Swapping side chains on an antibody against endoribonuclease L-PSP

The target is endoribonuclease L-PSP from Actinomycetes: MARTPLVTERLPAPVLPYSTAVSGAARLWLSGIVGNRPGTPDLAGETAADQLVQVLANLDAVLAGAGKSEADVLKVTLYLTDMSEFAAVNDVYAQYFTKPYPARTAIAVAALPIGARIEADVVVG

The starting antibody Fv, with its heavy chain (HC) and light chain (LC) each numbered sequentially: VH: QVQLQQSDAELVKPGASVKISCKASGYDSTIVFIHWVKQKPEQGLEWIGYINTSRGTTKYNEKFKGKATLTADKSSSTAYMQLNSLTSEDSAVYFCKMIPDEYWGQGTTLTVSS VL: DIVMTQSQKFMSTSLGNRVSVTCKASQNIRDYLAWFQQKPGQSPKTLIYSASNRYSGVPDRFTGSGSGTDFTLTINNVQSEDLAEYFCQQSRSSPPTFGGGTKLEIK

A model of the two together, with the target as the first chain:
């Protein structure tokens, strides 16, 4: 049920809120989540970090509906339109997840749906 | 429905401290940030800082470090802002604002008078 | 800190007219700009985010434009309920900072 981090001495230890690899039996693949208020296209904040608060609230709602929690998240892919916000995004992200963290990819993209500044793609075990 | 209810207006003497409250209700997110904003008619709006009400983590505008202290009580869903060493420059309306959803409290008027 | 300047403190107009409220940033903030409406005795309400995106429930007559350092809130077909003060806010850099506000009066 809970994520198990895989550790190797062959790579530097993460200094950001992610695990290099996570094992678990994946059972739930989520569609990309943006920081819109439920039922509207309104984004719930100006910055990627503020929108991430809503992304995580939306994630919680999906997880609860499936009988899961943040501890069951295996992989997160973050899409940002402005990587200069990454430090602020990490501050919010680290306040939501507990160690050991999910595996993570973070990349910059040209645009996201509805003008979002951040989107999360989440795999859950 | 999300509501942010702030404590009543305060009239205080210079040099005192005051603690303003902001109670959040009607939301179902496990991660909530309460931001505080100061408004003076001639000087406009200023961001003071935020608190994550579940973790107690804070961030401050450097201008307000030492002036403002942000705390929260998880069990009552209430954020607090304490203002210290009050002067007439602290007389203002203070708003709390919630992230997510961008709801604003009704404002708390603080008057510092000798 | 990024300084946000609203050069017009007061504007006066008649019902049905078009008005433009301007806001200038001291450095490039891309589109990290919000417009707020504050009616007398009330808390602020967000009208526009990301420079041009209208919040649900905000009338179509409010439009935001600009990027970088120069931004405009345009109110077409001004209505009596538009009597308010309008603020811009940047959130590109911490701390977020506000313009000094523009009070709109309806003749």
């Amino acid at each position: 049920m809970a994520r198990t981090p895989l550790v190797t001495e062959r790579l530097p230890a993460p200094v950001l809120p992610y695990s290099t690899a996570v094992s678990g039996a994946a059972r739930l693949w989520l569609s990309g989540i943006v920081g819109n208020r439920p039922g509207t296209p309104d984004l719930a904040g100006e910055t990627a970090a503020d929108q991430l608060v809503q992304v995580l609230a939306n994630l919680d709602a999906v997880l609860a509906g499936a009988g899961k929690s943040e501890a069951d998240v295996l992989k997160v892919t973050l899409y940002l339109t402005d990587m200069s916000e990454f430090a602020a995004v990490n501050d919010v992200y680290a306040q939501y997840f507990t160690k050991p963290y999910p595996a993570r990819t973070a990349i910059a993209v040209a645009a996201l749906p509805i003008g979002a500044r951040i989107e999360a793609d989440v795999v859950v075990g | 429905q999300v509501q942010l209810q702030q404590s009543d207006a305060e009239l205080v003497k210079p040099g005192a401290s005051v603690k303003i409250s902001c109670k959040a209700s009607g939301y179902d997110s496990t991660i909530v940030f309460i931001h505080w904003v100061k408004q003076k008619p001639e000087q406009g709006l200023e961001w003071i800082g935020y608190i994550n009400t579940s973790r107690g983590t804070t961030k401050y505008n450097e201008k307000f470090k030492g002036k403002a202290t942000l705390t929260a009580d998880k069990s009552s869903s209430t954020a607090y802002m304490q203002l210290n060493s009050l002067t007439s420059e602290d007389s203002a309306v203070y708003f709390c604002k919630m992230i997510p959803d961008e709801y604003w409290g009704q404002g708390t008027t603080l008057t510092v008078s000798s | 800190d990024i300084v946000m300047t609203q050069s017009q403190k007061f504007m006066s107009t008649s019902l049905g007219n078009r008005v433009s409220v301007t806001c200038k940033a001291s450095q490039n903030i891309r589109d990290y700009l919000a417009w707020f409406q504050q009616k007398p005795g009330q808390s602020p309400k967000t009208l526009i985010y990301s420079a041009s995106n209208r919040y649900s429930g905000v009338p179509d007559r409010f439009t935001g434009s600009g990027s970088g350092t120069d931004f405009t809130l345009t109110i077409n077909n001004v209505q009596s309920e538009d009597l308010a003060e309008y603020f811009c806010q940047q959130s590109r850099s911490s701390p977020p900072t506000f313009g000094g506000g523009t009070k709109l009066e309806i003749k």

Every structure and binding effect described here is a computed prediction, and nothing has been measured.

Which way does LC R92->F, in CDR-L3, shift affinity? Neither way; predicted affinity stays about the same. The arginine forms a salt bridge with target D82, while phenylalanine finds no steady partner. LC R30 and Y32 also engage D82, which may make this bridge dispensable. The starting design remains the current lead.

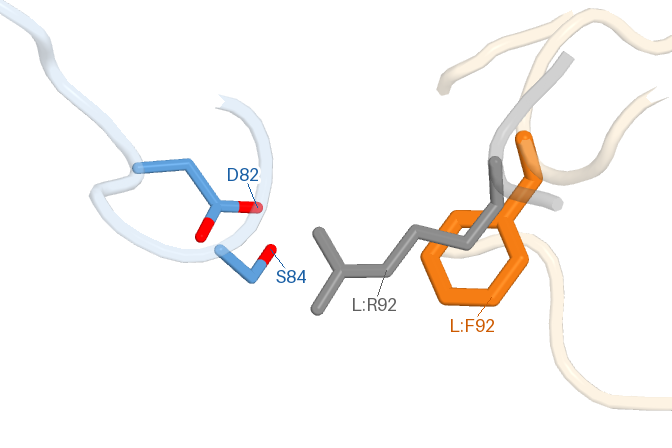
LC R92->F near target D82 and S84, with the old side chain gray, the new one orange and target residues blue. Dashes in these pictures mark polar contacts in a single prediction; some don't hold up in repeat predictions, and the text doesn't count them.

Is complex formation favoured by HC S29->D in CDR-H1 together with LC S56->G in CDR-L2? It is predicted to be disfavoured. HC S29 grazes target A57, and aspartate makes no lasting contact. Glycine keeps the backbone hydrogen bond to target D42 but lacks the hydroxyl for the second bond. HC D101 also loses its bond to target R37. Either swap could be responsible.

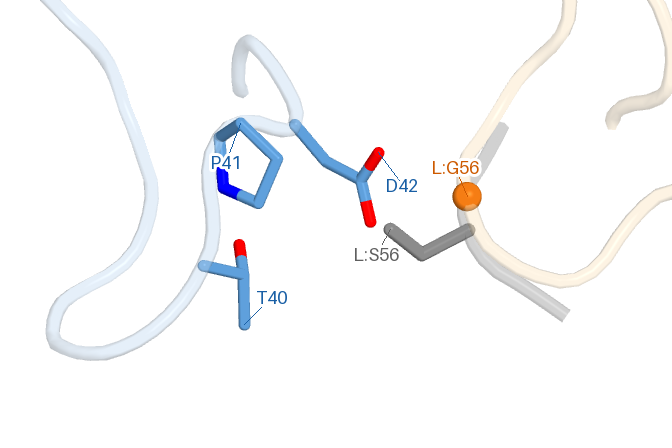
LC S56->G beside target T40, P41 and D42.

Does a candidate with LC Y32->G in CDR-L1 and LC S56->G hold the target more tightly? Seemingly not; its predicted grip is far looser, and no reliable bound structure emerges. The tyrosine lies against target T47, E85 and R117 and hydrogen-bonds to D82 and E85. Glycine can do none of this, which probably adds to any cost of shortening LC S56.

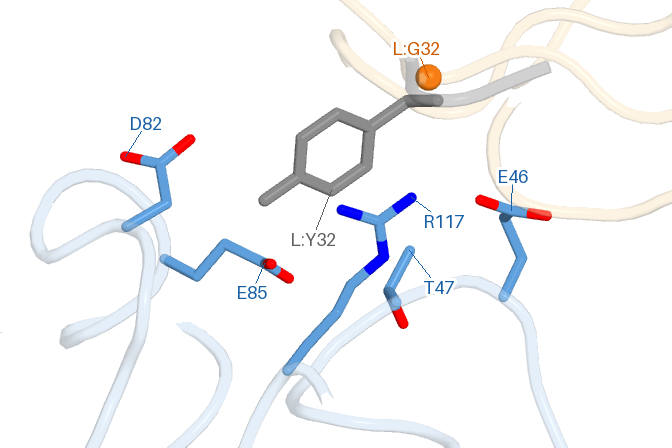
LC Y32->G laid onto the lead's pose, with target E46, T47, D82, E85 and R117.

Is HC I99->L in CDR-H3, paired with LC S91->R in CDR-L3, favourable for binding? The prediction is strongly unfavourable, with no dependable placement on the target. HC I99 rests on target D50 and V53, and LC S91 on target E46. Leucine is a modest change of shape, whereas arginine may be too bulky for the serine's space despite the nearby acid. This candidate alone cannot separate the two.

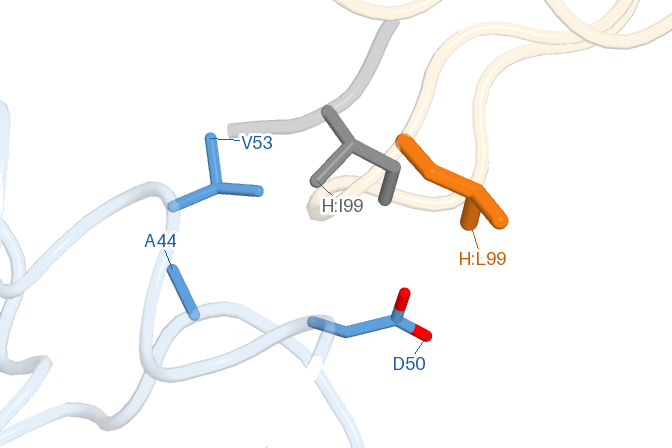
HC I99->L near target A44, D50 and V53.

Do LC R30->S in CDR-L1 and LC Y55->R in CDR-L2 make a better, worse or equivalent binder? A far worse one is predicted, and its position is uncertain. Serine cannot reproduce the salt bridge from LC R30 to target D82. The other swap removes a ring that sits against target D42, so two separate contacts are disturbed at once.

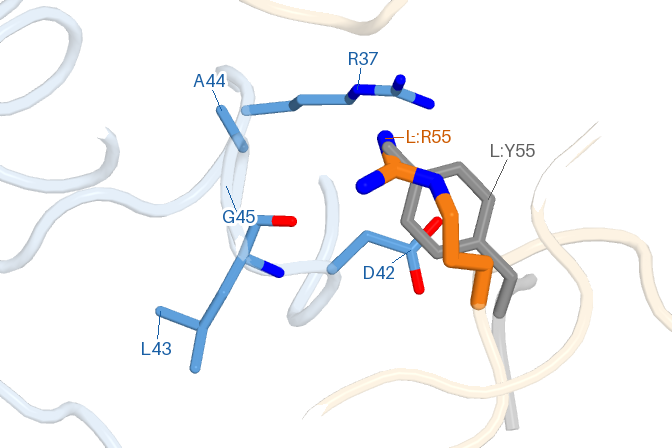
LC Y55->R laid onto the lead's pose, with target R37, D42, L43, A44 and G45.

In which direction do HC F33->G in CDR-H1 and LC S56->V move affinity? Sharply downward in the prediction, which yields no convincing complex. HC F33 covers target V53 and Q95, both in helices, and glycine would leave a gap there. Valine, meanwhile, has no hydroxyl to offer target D42. Both losses may contribute.

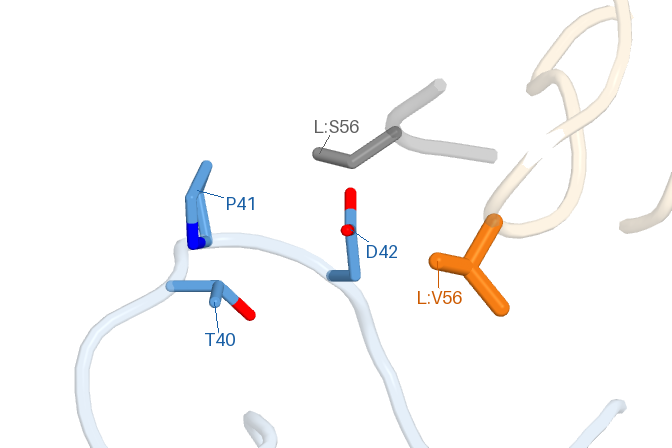
LC S56->V beside target T40, P41 and D42.

Does LC R30->H favour formation of the complex? It is predicted to disfavour it heavily, leaving no trustworthy binding arrangement. This lone swap isolates the arginine that pairs with target D82. Histidine is shorter and mostly uncharged at neutral pH, so it probably cannot maintain the salt bridge.

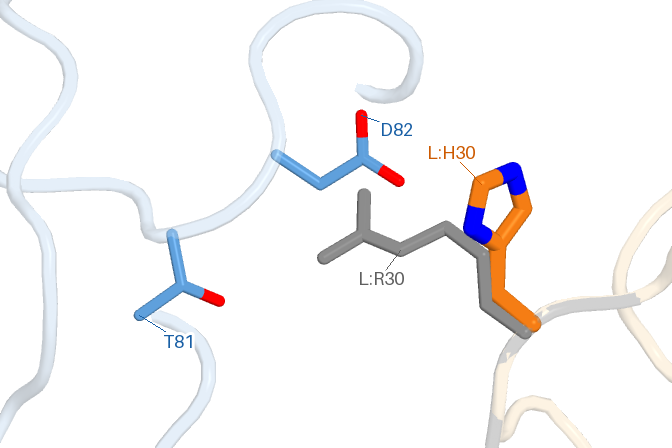
LC R30->H laid onto the lead's pose, near target T81 and D82.

Do LC L33->Y in CDR-L1 and LC Y55->F tighten the hold on the target? Apparently not; the modelled grip loosens. LC position 33 goes from brushing target E46 to making a backbone hydrogen bond with it. At LC position 55, the ring loses its hydroxyl and leans on target R37 instead of D42, while HC D101 loses its bond to R37. The gains seem not to cover the losses, though neither swap is tested alone.

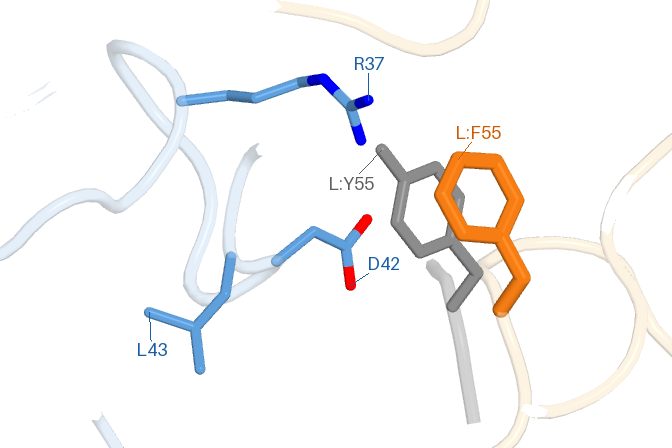
LC Y55->F among target R37, D42 and L43.

Are HC H35->Y in CDR-H1 and HC I99->P favourable or unfavourable? Unfavourable, by prediction. Tyrosine hydrogen-bonds to target D50, which histidine hardly reaches, but proline keeps only the D50 contact and gives up target V53. HC P100, HC D101 and LC S50 lose contacts too. Proline may reshape CDR-H3, or the larger tyrosine may displace its neighbours.

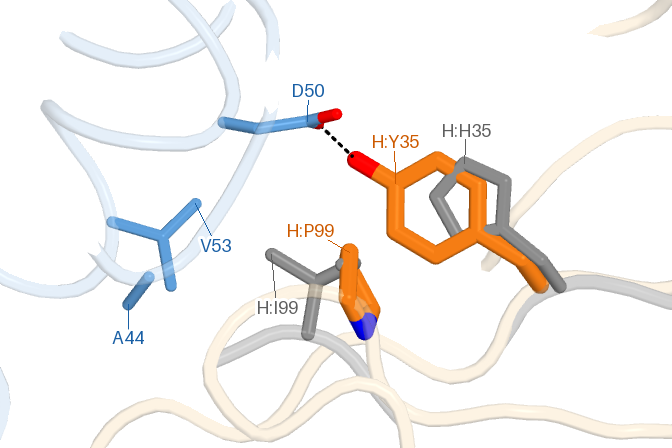
HC I99->P and HC H35->Y with target A44, D50 and V53.

Is the HC P100->F candidate, altered in CDR-H3, better, worse or equivalent? Its predicted binding is about equivalent. Proline touches target V53 and Q54, and phenylalanine touches A44 and Q54. One nonpolar contact replaces another, which may be why the larger ring brings no clear gain. The swap is not kept.

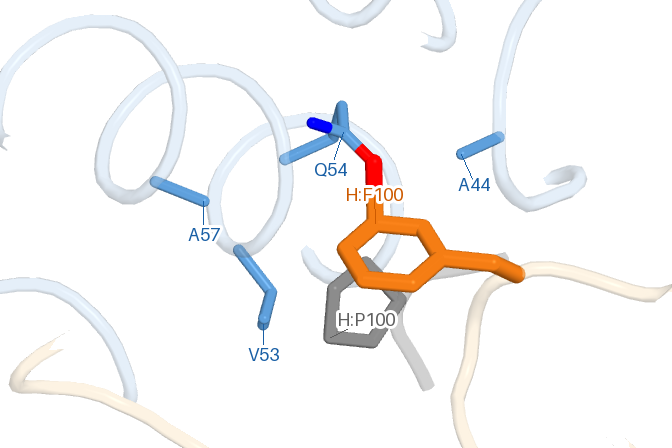
HC P100->F with target A44, V53, Q54 and A57.

Where does LC R30->N send affinity? Steeply downward in the model, which cannot place the antibody with confidence. Asparagine can donate hydrogen bonds but has neither arginine's reach nor its charge. Together with the histidine and serine candidates, this suggests that target D82 needs a long, positive partner at this position.

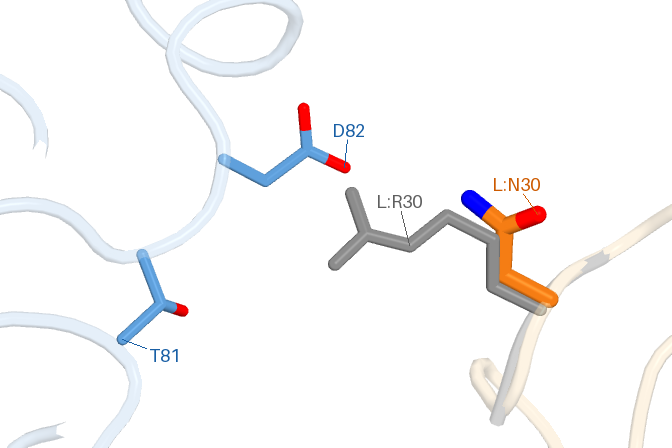
LC R30->N laid onto the lead's pose, near target T81 and D82.

Is the complex favoured or disfavoured by HC R55->Y in CDR-H2 with LC R92->Y? Strongly disfavoured, according to the prediction, with no settled bound structure. HC R55 lies along target Q95 and hydrogen-bonds to its backbone, and LC R92 pairs with target D82. Since LC position 92 tolerates phenylalanine, suspicion falls on the rigid ring at HC position 55, although that swap is not isolated.

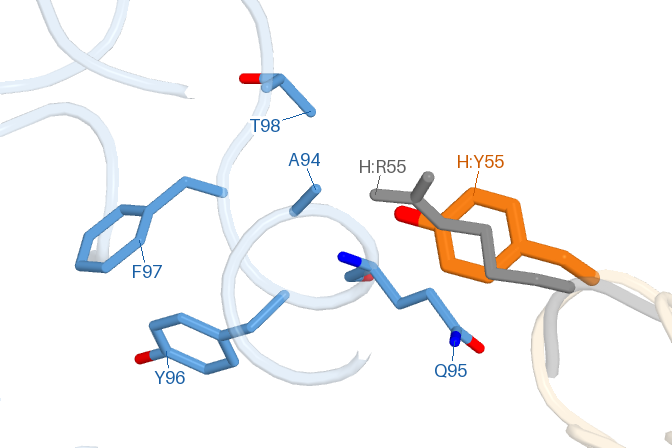
HC R55->Y laid onto the lead's pose, with target A94, Q95, Y96, F97 and T98.

Does the candidate combining HC R55->K and HC I99->L grip more tightly? Seemingly yes; predicted binding improves, and it becomes the current lead. Lysine gives up the backbone bond to target Q95 and only skims Q95 and T98, while leucine retains isoleucine's contacts with target D50 and V53. These contacts do not explain the gain, and neither swap can take sole credit. Leucine's acceptance here does suggest that LC S91->R was the trouble in its earlier pairing.

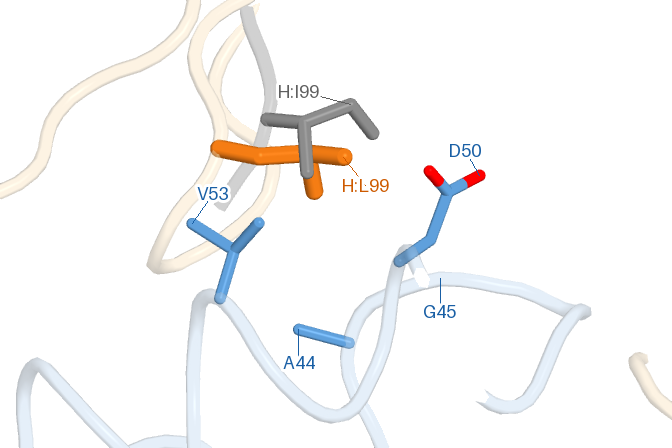
HC I99->L with target A44, G45, D50 and V53.

Is HC F33->I together with LC Y32->E favourable for binding? It is predicted to be very unfavourable, and no credible complex forms in the model. Isoleucine offers less surface than the ring lying over target V53 and Q95. Glutamate replaces a richly connected tyrosine and would bring negative charge close to target E46, D82 and E85. Repulsion and lost packing are both plausible causes.

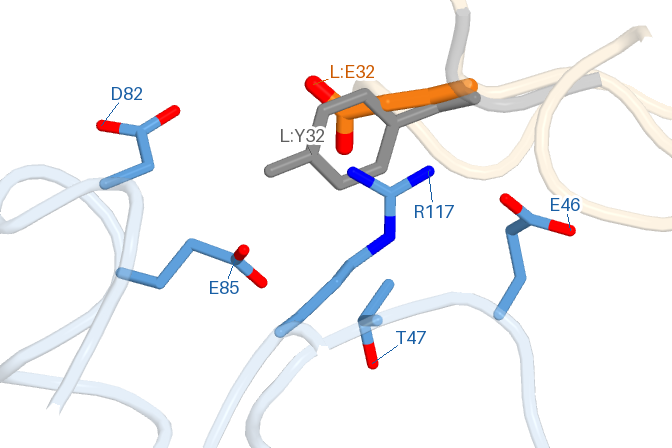
LC Y32->E laid onto the lead's pose, with target E46, T47, D82, E85 and R117.

Do HC F33->W and the CDR-H3 swap HC D101->K give a better, worse or equivalent binder? A worse one, as computed. Tryptophan keeps the contacts with target V53 and Q95, adds V92 and hydrogen-bonds to Q95. Lysine touches target P38 and keeps the backbone bond to Q54, but loses aspartate's side-chain bond to Q54 and backbone bond to R37. HC S29 and T30 also lose contacts with target A57 and D60. These losses appear to outweigh the gains, with the blame unresolved between the swaps.

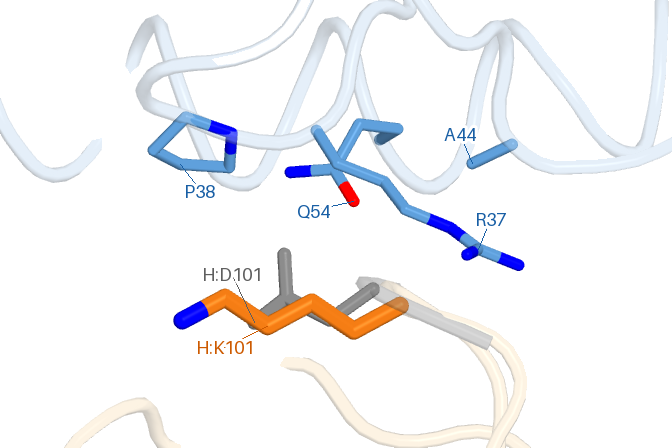
HC D101->K with target R37, P38, A44 and Q54.

How does the framework swap LC Y49->R shift affinity? Upward; affinity is predicted to rise. Tyrosine simply rests on target L43. Arginine hydrogen-bonds to the L43 backbone, runs along G45 and E46, and forms a salt bridge with E46. A long, positive side chain seems well matched to this acidic loop, even though HC E102 loses a bond to target G45. With a single swap the credit is clear, and this candidate becomes the current lead.

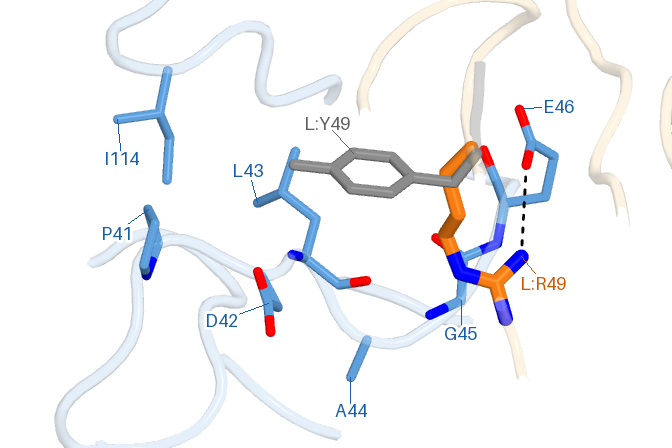
LC Y49->R with target P41 through E46 and I114.

Is complex formation favoured by reverting HC L99->I and LC R49->Y together? It is predicted to be strongly disfavoured. Tyrosine returns to resting on target L43, without the backbone bond or the E46 salt bridge. Isoleucine keeps target D50 and V53 but misses A44, which leucine reaches in the current lead. HC K55 remains, though it loses its packing on target Q95, so lysine alone evidently cannot sustain the lead's advantage. Both reversions are dropped.

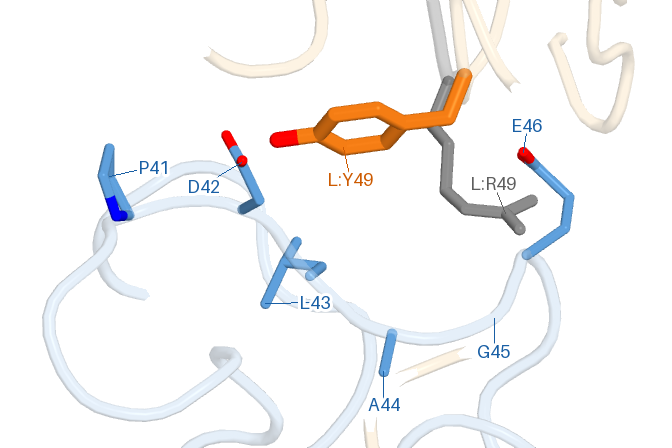
LC R49->Y with target P41 through E46.

The best design overall carries HC R55->K, HC I99->L and LC Y49->R. It is predicted to bind far better than the starting design, with a confidently modelled interface.

Its sequence is: VH: QVQLQQSDAELVKPGASVKISCKASGYDSTIVFIHWVKQKPEQGLEWIGYINTSKGTTKYNEKFKGKATLTADKSSSTAYMQLNSLTSEDSAVYFCKMLPDEYWGQGTTLTVSS VL: DIVMTQSQKFMSTSLGNRVSVTCKASQNIRDYLAWFQQKPGQSPKTLIRSASNRYSGVPDRFTGSGSGTDFTLTINNVQSEDLAEYFCQQSRSSPPTFGGGTKLEIK

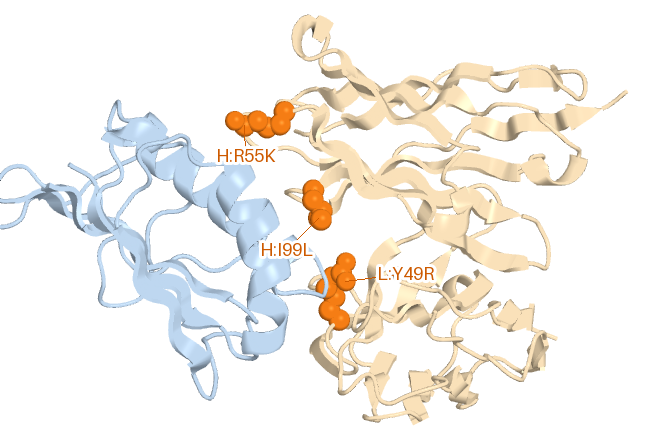
The whole final complex, with the target pale blue, the binder pale orange and side chains that differ from the start as orange spheres.

Against this target, the predictions favour a light chain that meets acidic loop residues with long, positive side chains: LC R30 for target D82 and LC R49 for target E46. These two have the clearest support, from single swaps. Around them, the preferred design keeps the ring and hydroxyl of LC Y32 at target D82, E85 and R117, tyrosine at LC 55 and serine at LC 56 beside target D42, and a small residue at LC 91.

On the heavy chain, the predictions favour nonpolar cover for the helical surface around target V53, supplied by HC F33 and L99. A flexible lysine at HC 55 sits by target Q95, and HC D101 hydrogen-bonds to target R37 and Q54. These preferences rest on paired swaps and are less certain. LC 92 and HC 100 each accept phenylalanine with little predicted change.

The predictions argue against a short, neutral residue at LC 30 and, more tentatively, against stripping the rings from LC 32 or HC 33, placing an acid at LC 32, putting proline at HC 99, or introducing arginine at LC 91 or tyrosine at HC 55. An added hydrogen bond or contact is not enough in these models when established contacts are lost along with it.